Biochemist: An arginine stands out beside a run of hydrophobic side chains on our target, the putative nuclease HARBI1.

The target sequence is: MQLCNADDFGISQQTAGRVISQTLDALATPAFLGRYIKFPRIQAEIQEKQADFREIANFPGIVGVIDGTHVRIVAPIEYEAEYVNRKNYHSLNIQVVFDAQYRILDVVARWPGSVHDSRIWNECGLKRKFERGVIPGGCHLLGDSGYPCQPWLLTPYLQPRNVAQEAYNRAHKRTRLVVERGGFMFCMARFE

The starting minibinder is: MSIEKMRKILKKLEKEIGKDTPAVKSLRELLEILENNPKITKSSPTYKQFEFLFGILYSIFFN

Here is the predicted structure of the unmutated complex.
């Protein structure tokens, strides 16, 4: 048995990384989280969230903002390369949906960092709920250009061709930035 | 987020969802790492990731 010296910092980082991974595994347990995270299905609740979003930039029909974020992890023993993201560090890519009051409506926390946001969305249960009509019509999420444009998932025009498309992009960007910024501040420890 | 706030969050989660749930056990271990390793400061990437995990779990259960 060899005692560590300067490499104890590496061992400590591996311990922190292991526990981060264990916490992320808890977040990836849908049966457990499903008792606490509820995407709205009742028309009155949906209309309330749409009204909250309208107050930001007059964007009608929005019930949530979808965003992906990377949480750094220690290189896993298996499938290590799948966890390397575009910035060349190991991570999980975490999909979160926020409403206009910064409440979390959905979380997907099981995907390796090399996986693109569009694939995580395409494979998630929330997309299936929209496709099956479980969620009333006229409801939309906002996502950045890394997501596919779909009836329930609105993305910016990459090359707006007229004044209406430019106005759409401005409202889209304003709405997304306010909610993403607020979601970050909410996660930075609002404590009552 | 200070370590003191993390302790308060952990205690609230323990009361709400039980001491033995995977989320609570994992967060308790995160907090113990910070308490036992004072070289991990608020500017450290590890600390910031712990803050995010505490914040997101708090938001899920107390939203």
């Amino acid at each position: 048995m060899q005692l560590c010296n300067a490499d104890d910092f590496g061992i400590s980082q591996q311990t922190a990384g292991r526990v981060i991974s264990q916490t992320l595994d808890a977040l990836a347990t849908p049966a457990f989280l499903g008792r606490y995270i509820k995407f709205p299905r009742i028309q009155a609740e949906i209309q309330e969230k749409q009204a909250d979003f309208r107050e930001i930039a007059n964007f009608p029909g929005i019930v949530g903002v979808i965003d992906g974020t990377h949480v750094r992890i220690v290189a896993p023993i298996e499938y290590e390369a799948e966890y390397v993201n575009r910035k060349n560090y190991h991570s999980l890519n975490i999909q979160v949906v926020f409403d206009a009051q910064y409440r979390i409506l959905d979380v997907v926390a099981r995907w390796p960092g090399s996986v693109h946001d569009s694939r995580i969305w395409n494979e998630c249960g929330l997309k299936r709920k929209f496709e099956r009509g479980v969620i009333p019509g006229g409801c939309h999420l906002l996502g950045d250009s890394g997501y596919p444009c779909q009836p329930w998932l609105l993305t910016p025009y990459l090359q707006p061709r007229n004044v209406a498309q430019e106005a759409y992009n401005r409202a889209h960007k304003r709405t997304r930035l306010v909610v993403e910024r607020g979601g970050f501040m909410f996660c930075m420890a609002r404590f009552e | 987020m200070s370590i003191e706030k993390m302790r308060k969050i952990l205690k609230k989660l323990e009361k709400e969802i039980g001491k033995d749930t995977p989320a609570v056990k994992s967060l308790r271990e995160l907090l113990e790492i910070l308490e036992n390793n004072p070289k991990i400061t608020k500017s450290s990437p590890t600390y910031k990731q712990f803050e995010f995990l505490f914040g997101i779990l708090y938001s899920i259960f107390f939203n």

Structural biologist: That is target R18, which forms a salt bridge with binder E29. All structures and effects on binding here come from computation, not measurement.

Biochemist: How does the binder fare with I9→R/I60→F?

Structural biologist: It ranks lower. Originally, I9 in binder helix 1 rests on target F191, and I60 in helix 3 meets target L33 and I37. The variant has no reliable pose, so I can only suspect the added charge, the added bulk or both.

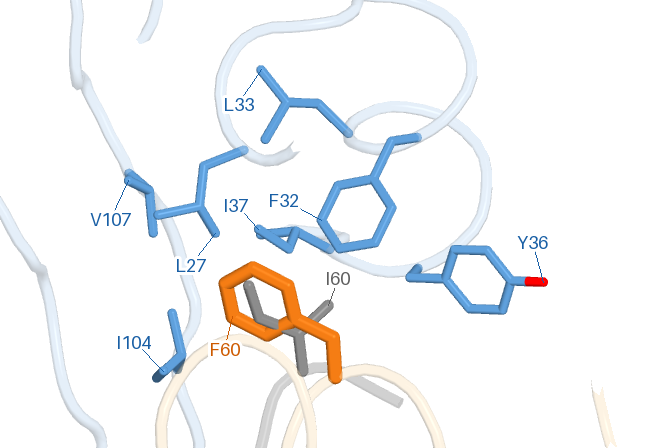
I60→F near target L33, Y36 and I37, with the old side chain gray, the new one orange and target residues blue. Each close-up shows one of several predicted models, with close polar atoms joined by dashes; the discussion ignores those that don't recur across predictions.

Biochemist: What about F52→S, in helix 3?

Structural biologist: That also ranks lower. Binder F52 covers target strand residues T69 and V71. Serine is probably too small and polar to replace the ring, though the variant cannot be placed with confidence.

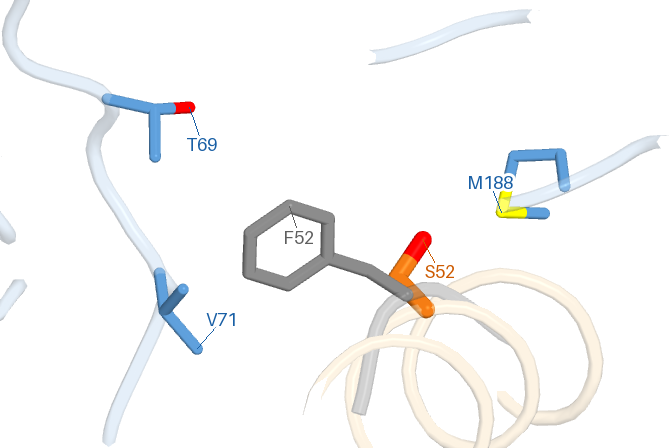
F52→S beside target T69, V71 and M188.

Biochemist: And L30→A/N37→E?

Structural biologist: The rank hardly moves. In helix 2, binder L30 lies against target V19 and I20, whereas alanine only grazes V19. Loop position 37 brushes target S12 either way. The binder shifts and its E16 gains a salt bridge to target R35, perhaps offsetting lost packing.

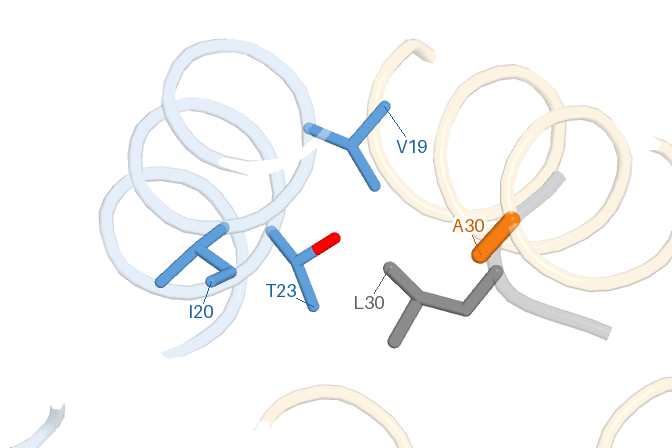
L30→A with target V19, I20 and T23.

Biochemist: What does E29→K/S59→H do?

Structural biologist: It lowers the rank. Lysine puts a positive charge where binder E29 pairs with target R18, and histidine enlarges a helix 3 residue touching target I104. With the new pose uncertain, neither edit can be singled out.

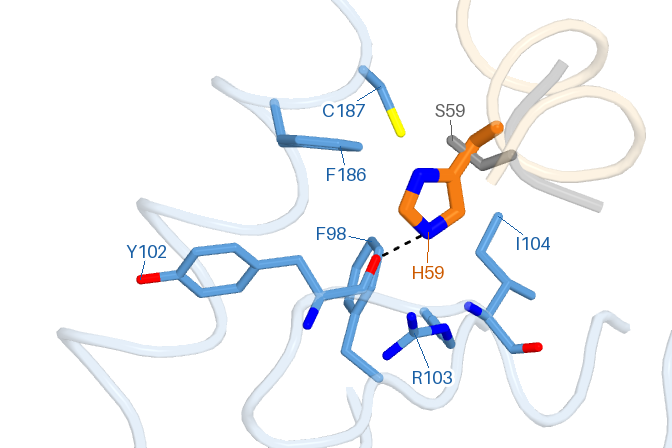
S59→H near target Y102, R103 and I104.

Biochemist: How about L30→R/N63→E?

Structural biologist: This variant ranks lower, with no dependable pose. Arginine may be poorly suited to hydrophobic target V19 and I20, but the binder's terminal N63, which leans on target R103, changes too.

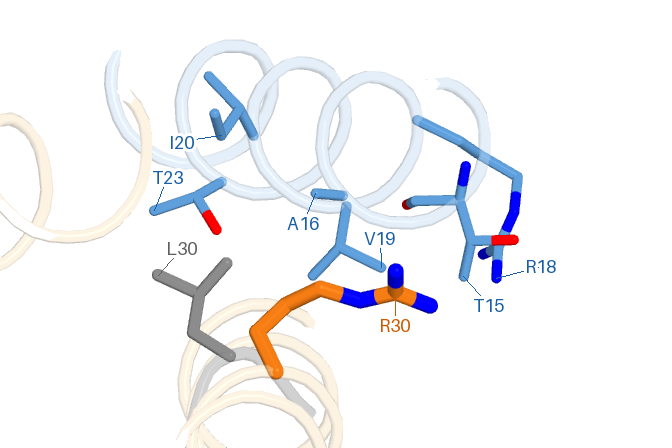
L30→R laid onto the earlier pose, near target R18, V19 and I20.

Biochemist: And E29→R/L57→V?

Structural biologist: It ranks about level, so the start remains the working design. Arginine gives up the salt bridge but keeps touching target V19 and hydrogen-bonds to target Q22, which may compensate. In helix 3, the smaller V57 still reaches target L27.

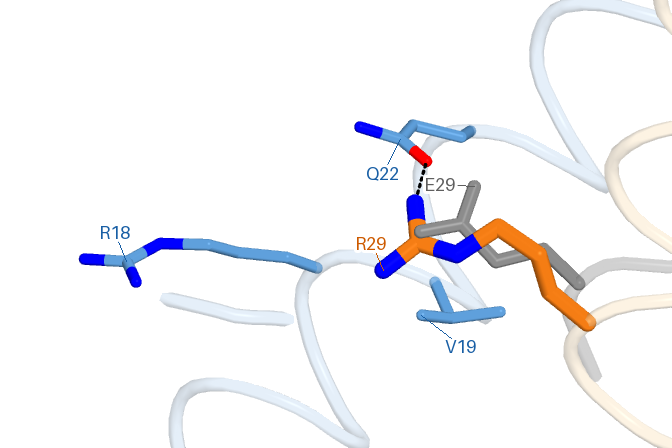
E29→R with target R18, V19 and Q22.

Biochemist: What happens with L57→F?

Structural biologist: It ranks far higher and becomes the working design. Leucine meets target L27, while phenylalanine spans target T23, L27 and F32. The ring plausibly fills a hydrophobic space that leucine and valine leave open. Binder S26 also gains a hydrogen bond to target T23.

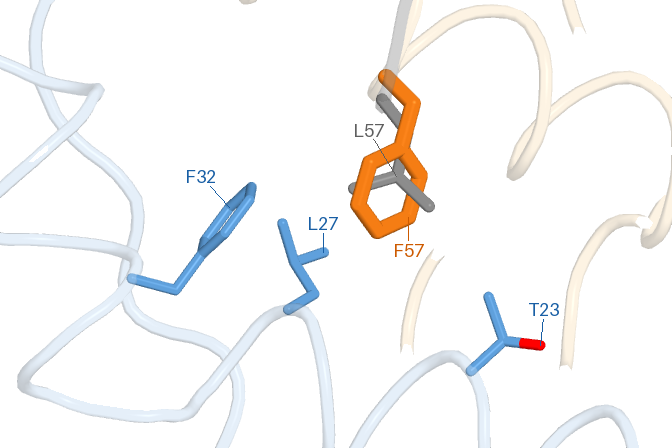
L57→F among target T23, L27 and F32.

Biochemist: And S44→T on that background?

Structural biologist: The rank is essentially unchanged, and the edit is not kept. Binder loop residue S44 hydrogen-bonds to target D8, while threonine finds no lasting partner. That bond apparently contributes little.

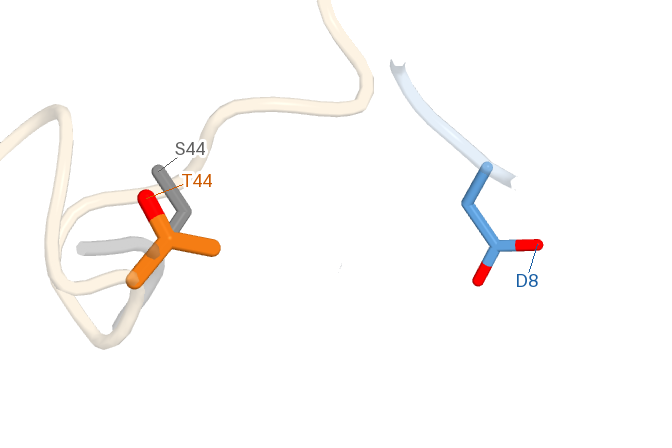
S44→T near target D8.

Biochemist: What about I33→N, in helix 2?

Structural biologist: That one ranks lower. Isoleucine touches target I11 and V19, and asparagine retains only I11. A polar amide is probably a poor cover for this nonpolar patch.

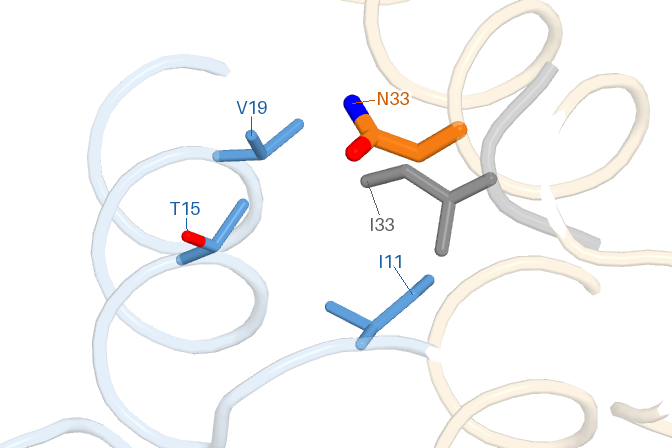
I33→N with target I11, T15 and V19.

Biochemist: How does S44→T/F61→V compare?

Structural biologist: It ranks far higher, and both edits join the working design. Threonine loses the bond to target D8 and just skims target F9. At the end of helix 3, V61 meets target F32 and Y36, as F61 does. Since S44→T alone is neutral, valine likely drives the gain, possibly with threonine's help. It may fit more easily beside binder F57, but its unchanged partners don't explain the result. Elsewhere, binder K5 gains a hydrogen bond to the backbone of target E192.

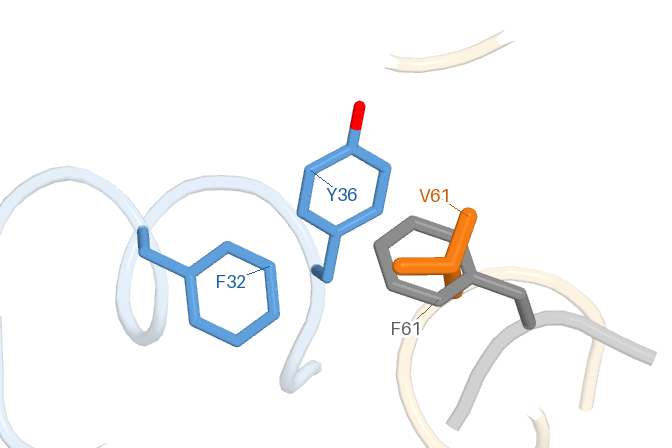
F61→V beside target F32 and Y36.

Biochemist: What does L30→W give?

Structural biologist: A lower rank. Tryptophan keeps target V19 and I20 and reaches I11 and A16, but loses T23. Binder L27, I33 and Q49 also lose contacts, suggesting that the large ring disturbs the surrounding packing.

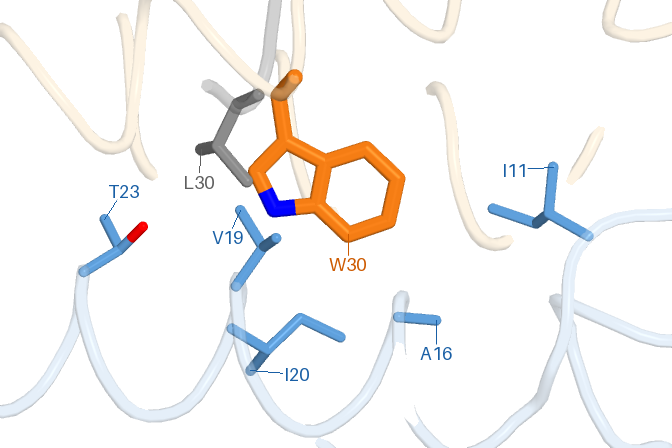
L30→W among target I11, A16, V19, I20 and T23.

Biochemist: And I17→M/L53→Q?

Structural biologist: The pair ranks lower. In helix 3, binder L53 nestles against target I20, T23 and L24, while glutamine meets L24 and I94 in a shifted pose. Position 17, in helix 1, trades target Y36 for F32 and R35. Burying an amide could be costly, but the edits aren't separated.

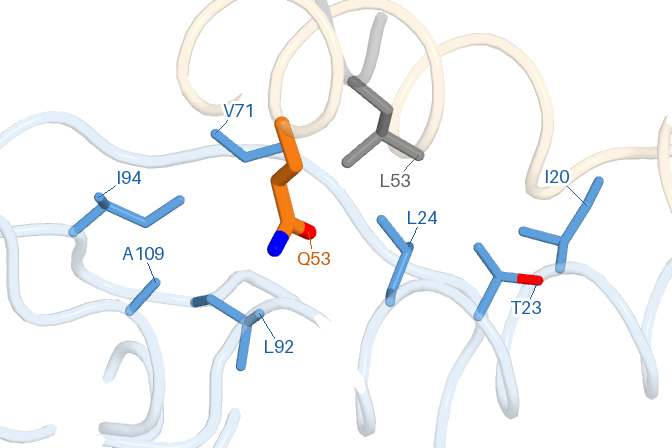
L53→Q near target I20, T23, L24 and I94.

Biochemist: How about I17→V/F52→Y?

Structural biologist: It roughly ties with the working design, which stays. Valine still touches target Y36. Tyrosine holds target T69 and V71 while exchanging M188 for F186. Given the serine result, a large ring seems useful here.

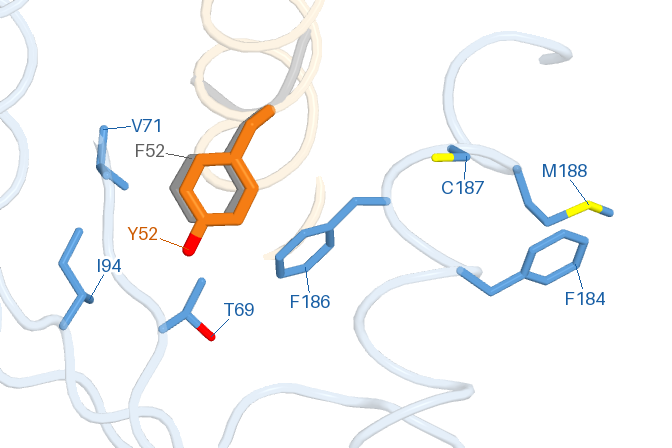
F52→Y with target T69, V71, F186 and M188.

Biochemist: What comes of N37→L?

Structural biologist: No real change in rank, so it is left out. Leucine settles against target S12, which asparagine only brushes, while binder F52 loses target M188. A small polar partner presumably offers leucine little.

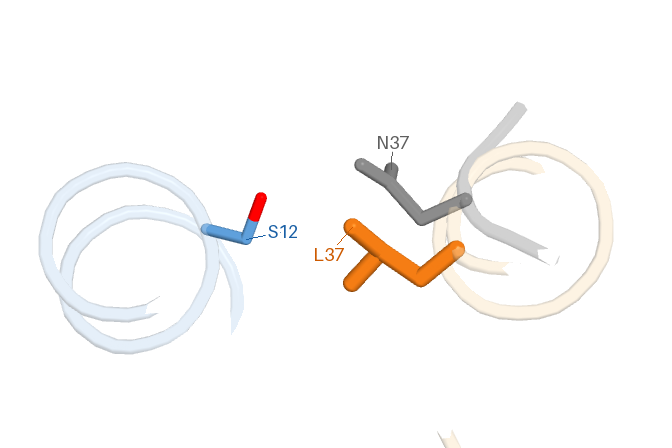
N37→L beside target S12.

Biochemist: And P45→Y, in helix 3?

Structural biologist: It ranks far lower. Proline has no persistent target contact, whereas tyrosine lies along target R72 and hydrogen-bonds to it. However, the binder shifts, losing the bond from its S26 to target T23 and some packing on target T23 and I20. The new contact may pull the interface out of place, or proline may help shape the helix's start.

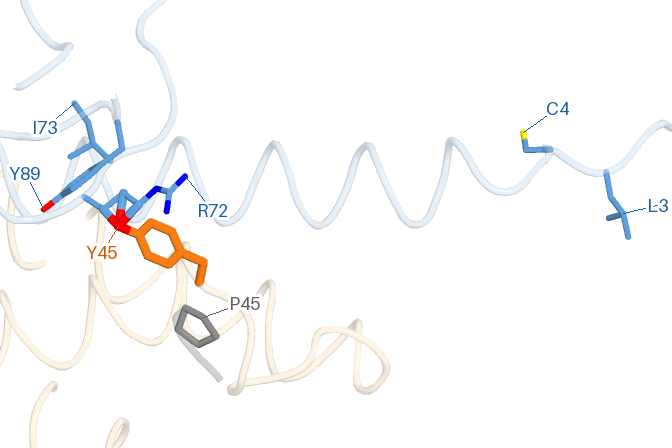
P45→Y near target R72, I73 and Y89.

Biochemist: Which design is best overall?

Structural biologist: The one carrying S44→T/L57→F/F61→V, which ranks far higher than the start and has a confidently predicted interface.

Its sequence is: MSIEKMRKILKKLEKEIGKDTPAVKSLRELLEILENNPKITKSTPTYKQFEFLFGIFYSIVFN

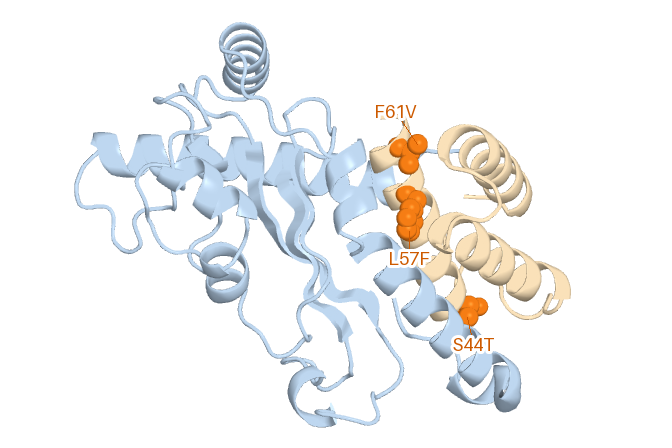
The final complex, with the target pale blue, the binder pale orange and the side chains changed by S44→T/L57→F/F61→V as orange spheres.

Biochemist: So what does this target want from a binder?

Structural biologist: The predictions favor a hydrophobic face with carefully sized side chains. On binder helix 3, that means phenylalanine at 57 against target T23, L27 and F32, an aromatic ring at 52 over target T69 and V71, and probably a compact valine at 61. On helix 2, they favor a moderate nonpolar residue at 30 and isoleucine at 33, around target V19.

Binder I9, L53 and I60 seem worth keeping aliphatic, though that evidence comes from paired edits. The polar links to target D8 and R18 look more negotiable. The predictions argue against serine at binder position 52, asparagine at 33, tryptophan at 30 and especially tyrosine at 45, where a new contact comes with lost packing elsewhere.